# Interface mutations in an antibody Fv against an alpha/beta hydrolase fold-3 protein

## The starting design

The starting design is an antibody Fv that sits across a stretch of strands and a helix of the alpha/beta hydrolase fold-3 domain-containing protein from Limosilactobacillus fermentum. All structures and binding outcomes described here are computed, not measured.

Target sequence: MNSRRVIKQDVWIERPDHSNLRLAIFRAKQVATKHPATGILWLHGGGYALETAENALVYAEQLVADGRSVMVAPEYTTSALAPYPAALDDCYLALTWLRDNATRFGVNPNQLVVGGDSAGEGLTAAVCLRARDQGDVKIDW

Starting design: VH: QVQLVQSGAEVKKPGASVKVSCKAFGYISTLYIIHWVRQAPGQGLEWVGWILISSGKTNYAQKFQGRVTMTRDTSISTAYMELSRLRSDDTAVYYCARLNESGQILDIWGQGTMVTVSS VL: DIQMTQSPSSVSASVGDRVTIACRASESVIRALNWYQQRPGKAPQLLIYAASKLHSGVPSRFSGSGSGTDFTLTINSLQPEDFATYYCQQDIDEPWTFGGGTKLEIK

Binder residues carry the prefix H: (heavy chain) or L: (light chain), and target residues carry none. Numbering is sequential along each chain and follows no antibody scheme.

The heavy chain surrounds target W12 with H:Y32, H:I33, H:W50, H:L52 and H:K57, while its CDR-H3 loop reaches E14, W97 and N101. The light chain covers the helix end, where L:D91 forms a salt bridge with R104, and L:I30 and L:I92 lie against F105. Each step is compared with the reference, the best design up to that point.

## CDR-H1, CDR-L3 and CDR-H3

Step 1. Once H:L31A is made, the predicted interaction is greatly strengthened. The leucine has no stable target contact, whereas alanine rests against E14 and S19 and makes a backbone hydrogen bond to N20. Hydrogen bonds also appear from H:Y27 to E14 and from L:K53 to the D100 backbone. The smaller side chain may let CDR-H1 settle closer to the strands. This variant becomes the reference.

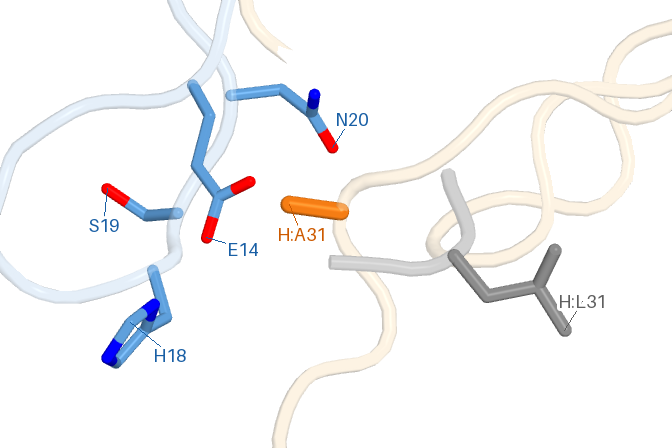
H:L31A near E14, H18, S19 and N20, with the old binder overlaid on the new pose (old side chain gray, new orange, target residues blue). Here and below, any dashes link polar atoms that lie close in one sampled model; the text goes by what most predictions agree on, which may be fewer bonds.

Step 2. L:I92E is expected to leave the Fv binding far less tightly. Isoleucine lies against R27 and F105 and makes a backbone hydrogen bond to R27. Although glutamate could in principle pair with that arginine, the variant cannot be placed reliably on the target, so no new contacts explain the loss.

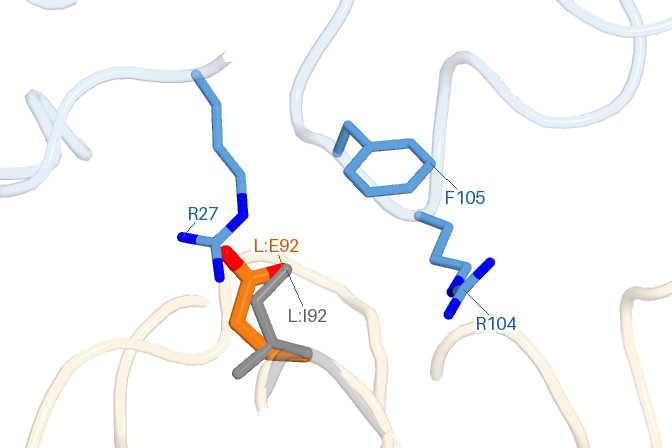
L:I92E overlaid on the earlier pose, with R27, R104 and F105.

Step 3. H:G103H seems to help predicted binding. Glycine only grazes V11, W12, I13 and R104, while histidine reaches D100 on the helix. H:E101 gains contact with I13 and a backbone hydrogen bond to W97, and H:S102 gains one to N101. Backbone bonds from H:A31 to N20 and H:E101 to E14 disappear, as does the H:I33 contact with W12. Closer engagement of the helix apparently outweighs these losses, and the mutation is carried forward.

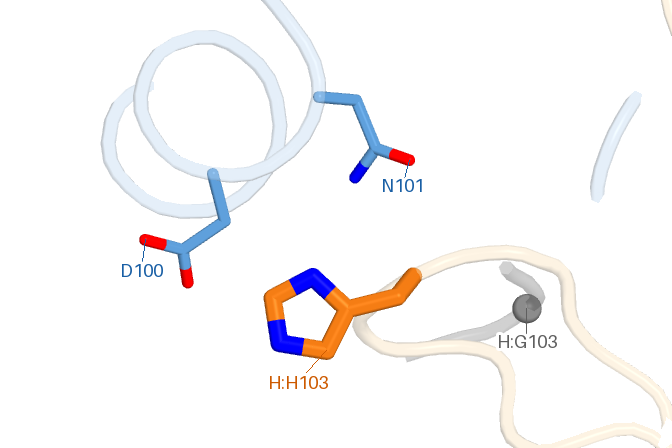
H:G103H with D100 and N101, the old binder overlaid on the new pose.

## CDR-H2 and the patch around F105

Step 4. With H:K57L/L:V29D, computed binding deteriorates sharply. Leucine contacts W12 as lysine does, and L:29 trades a marginal contact with R104 for one with V31. H:I33 regains W12 and L:R31 reaches G106, but L:I30 loses F105 and L:K53 loses T103. A carboxylate replacing valine may unsettle CDR-L1, although neither mutation is tested alone.

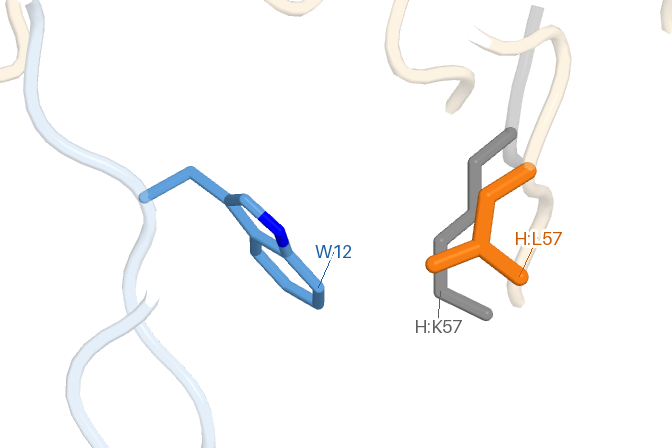
H:K57L beside W12.

Step 5. H:S29F/H:L52M would be expected to compromise binding. In the reference, H:S29 hydrogen-bonds to E14 and touches H18; phenylalanine, lacking a hydroxyl, keeps neither contact. Methionine still meets W12, and H:S102 gains a backbone bond to W97. The lost serine contacts offer a plausible cause, but the methionine may also contribute.

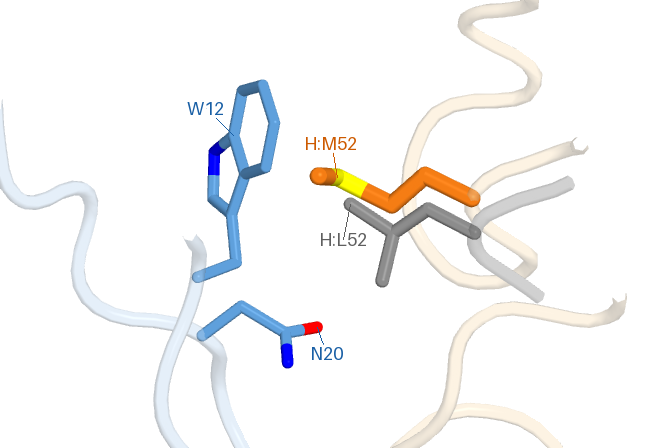
H:L52M with W12 and N20.

Step 6. L:I92A loosens the modelled hold on the target. The backbone bond to R27 survives, but a methyl group no longer packs against R27 or F105. Although H:I33 regains W12, the result suggests that side-chain reach matters at L:92.

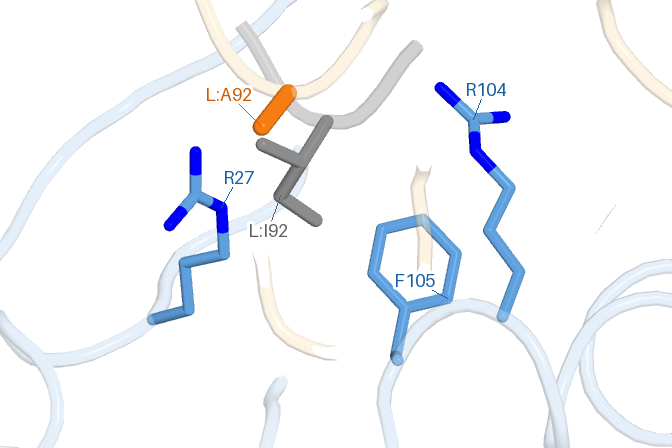
L:I92A with R27, R104 and F105.

## The first CDR of each chain

Step 7. Once L:R31M is made, the predicted interaction is essentially preserved. Methionine keeps the contact with T103 but gives up the packing and backbone bond with R104. A new hydrogen bond from H:H103 to the D100 backbone may compensate. The reference keeps arginine.

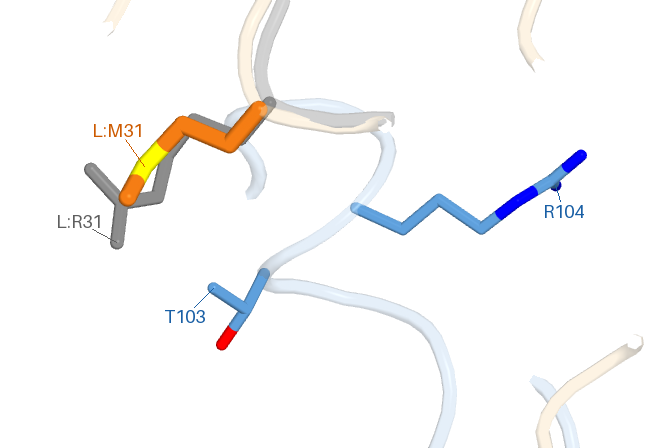
L:R31M with T103 and R104.

Step 8. H:I28L is predicted to leave the Fv binding about as tightly, and is not retained. Isoleucine only brushes H18 in this reference and leucine finds no lasting partner, so little changes at the interface.

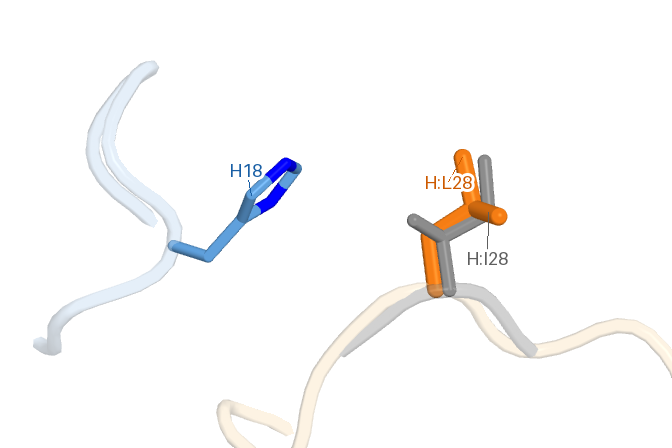
H:I28L near H18.

## The surfaces around W12 and CDR-L3

Step 9. H:E101M/L:D93E appears to help computed binding. H:E101 places a negative charge close to E14. Methionine removes that charge, extends packing from I13 to W12 and E14, and keeps the backbone bond to W97. Either acidic residue at L:93 only skims R27. Elsewhere, H:A31 gains S19, H:I33 gains W12 and H:S102 bonds to W97, while H:S29 loses its bond to E14. Relieved repulsion and broader packing are plausible reasons, but the gain belongs to the pair, and both mutations enter the reference.

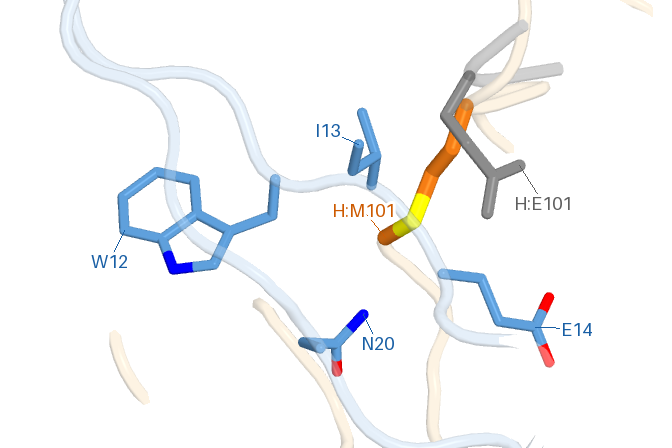
H:E101M with W12, I13, E14 and N20.

Step 10. With H:L52W/L:E93Y, predicted binding falls far below the reference. Tryptophan retains W12 and adds packing and a hydrogen bond with N20, while tyrosine lies against I7 and R27. However, H:A31 loses E14 and L:A32 loses R104. One or both bulky rings may hold neighbouring loops away from the target, so added local contacts need not mean a better fit.

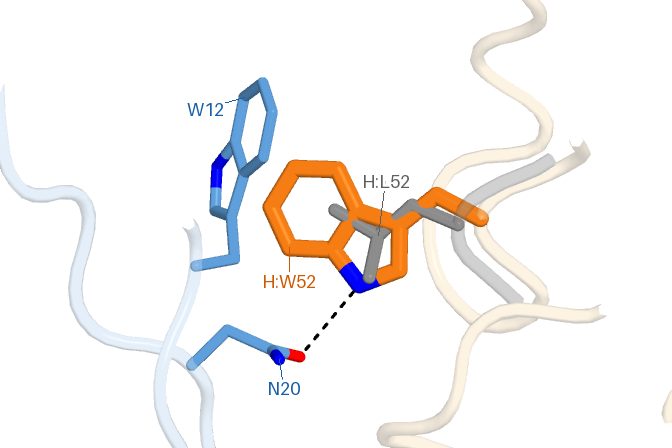
H:L52W with W12 and N20.

Step 11. H:M101Q/L:D91R would be expected to compromise binding severely. L:D91 makes both a salt bridge and a backbone hydrogen bond with R104, and arginine makes neither. The pose shifts: L:R91 ends up grazing N20, H:Q101 meets target L81, and CDR-H1 loses contacts with W12, H18 and S19. Repulsion from R104 is a likely contributor, though it cannot be separated from the loss of methionine packing.

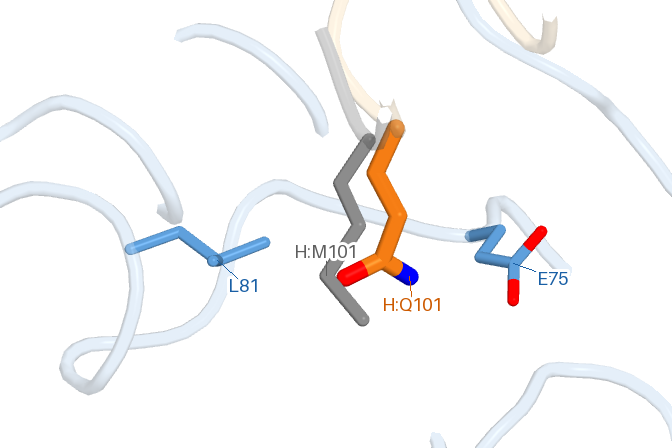
H:M101Q with target E75 and L81, the old binder overlaid on the new pose.

## The helix end and the strand around S19

Step 12. L:R31K/L:I92N makes the modelled hold neither appreciably tighter nor looser, and the reference stands. Lysine still lies along T103 and R104, without the backbone bond. Asparagine gives up packing on R27 and F105 but keeps the backbone bond to R27, adding a side-chain bond to it and a backbone bond to Q9. R104 loses its backbone bond with L:D91 and gains contacts with H:H103 and H:Q104. Polar contacts may thus substitute for nonpolar packing here.

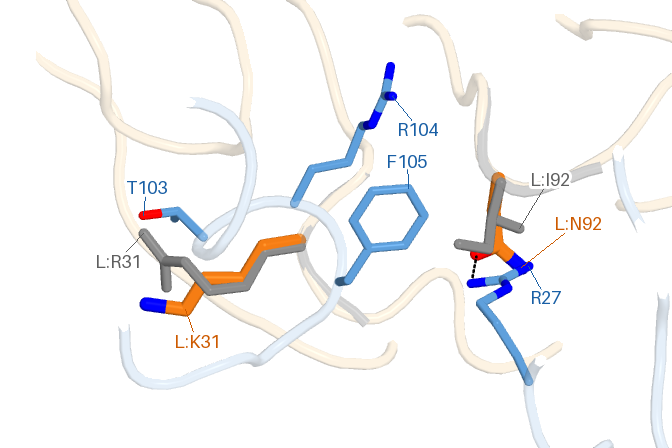
L:R31K/L:I92N with R27, T103, R104 and F105.

Step 13. With L:R31N in place, the predicted interaction stays near that of the reference, which is kept. Asparagine preserves the packing and backbone bond with R104 and hydrogen-bonds to the T103 backbone. A positive charge therefore seems unnecessary at L:31.

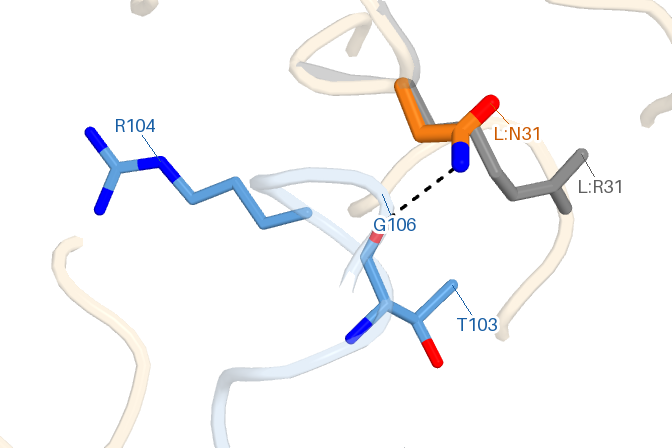
L:R31N with T103, R104 and G106.

Step 14. H:A31K is expected to leave the Fv binding less tightly. Lysine retains H18 and S19 and adds a backbone bond to N20, but it loses the contact with E14 and forms no salt bridge there. Since leucine also fares worse than alanine, this position appears to prefer a small side chain.

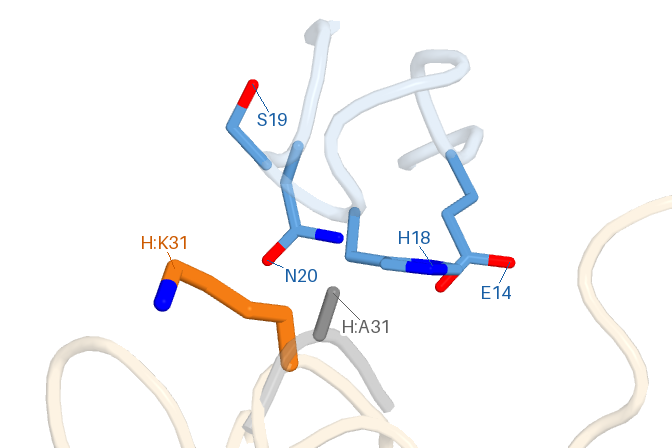
H:A31K with E14, H18, S19 and N20.

Step 15. L:R31Y/L:I92L seems not to matter for predicted binding, and is not adopted. Tyrosine keeps the packing and backbone bond with R104 while exchanging T103 for G106. Leucine retains only the packing against R27, and L:A32 loses R104. The tolerance suggests that contact between L:92 and F105 is dispensable.

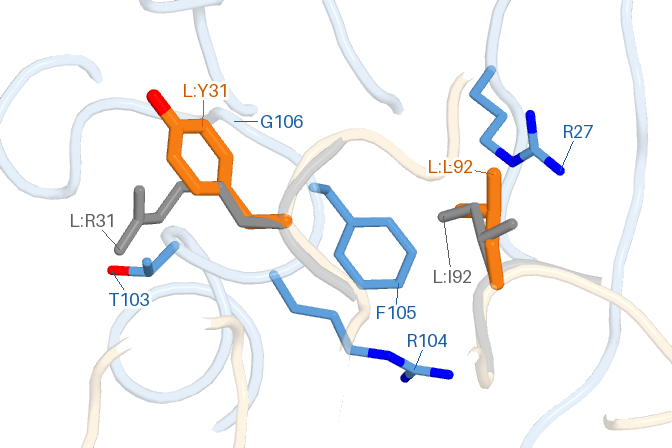
L:R31Y/L:I92L with R27, T103, R104, F105 and G106.

Step 16. With H:S102G/L:R31K, computed binding holds steady and the reference is unchanged. The bonds from H:102 to W97 and N101 use its backbone, so glycine makes them too. Lysine likewise reproduces the arginine's contacts with T103 and R104.

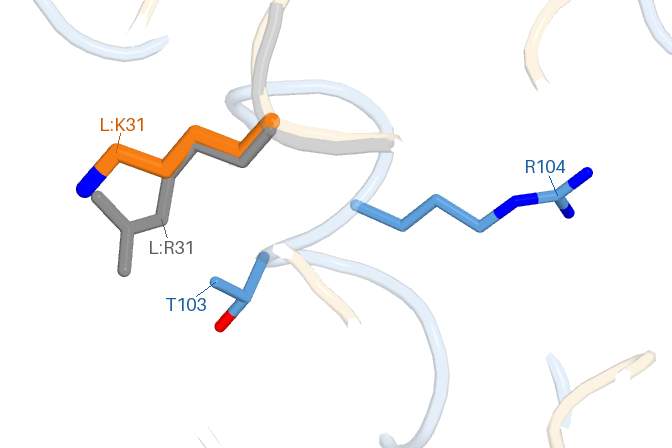
L:R31K with T103 and R104.

## The interface as a whole

The best design is that of step 9, carrying H:L31A/H:E101M/H:G103H/L:D93E. Its interface is modelled with confidence, and its predicted binding is far better than that of the starting design.

Final design: VH: QVQLVQSGAEVKKPGASVKVSCKAFGYISTAYIIHWVRQAPGQGLEWVGWILISSGKTNYAQKFQGRVTMTRDTSISTAYMELSRLRSDDTAVYYCARLNMSHQILDIWGQGTMVTVSS VL: DIQMTQSPSSVSASVGDRVTIACRASESVIRALNWYQQRPGKAPQLLIYAASKLHSGVPSRFSGSGSGTDFTLTINSLQPEDFATYYCQQDIEEPWTFGGGTKLEIK

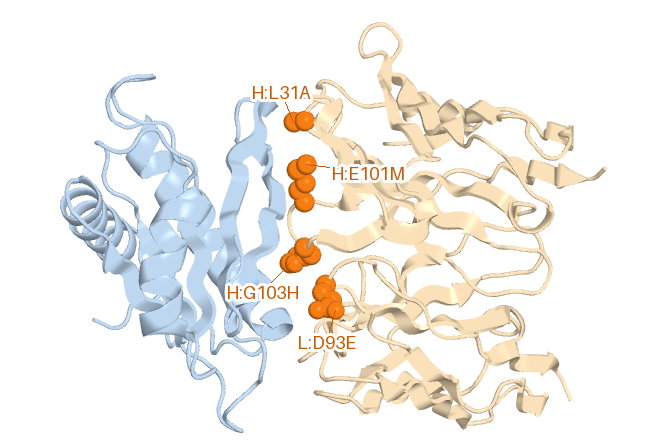
The whole final complex, with the target pale blue, the binder pale orange and side chains that differ from the start as orange spheres.

On the strands, the predictions favor enclosing W12 with H:I33, H:W50, H:L52 and H:K57, and placing a small residue at H:31 against E14, H18 and S19. They favor histidine over glycine at H:103 and, as tested alongside L:D93E, uncharged methionine over glutamate at H:101.

At the helix end, they favor an acidic L:D91 facing R104, nonpolar L:I30 against V31 and F105, and an uncharged side chain at L:92 that engages R27 through packing or hydrogen bonding. L:31 accepts varied side chains, and H:102 contributes through its backbone.

The predictions disfavor long side chains at H:31 and glutamate or alanine at L:92. They also argue against H:K57L/L:V29D, H:S29F/H:L52M, the bulky H:L52W/L:E93Y and the charge-reversing H:M101Q/L:D91R, each judged only as a pair.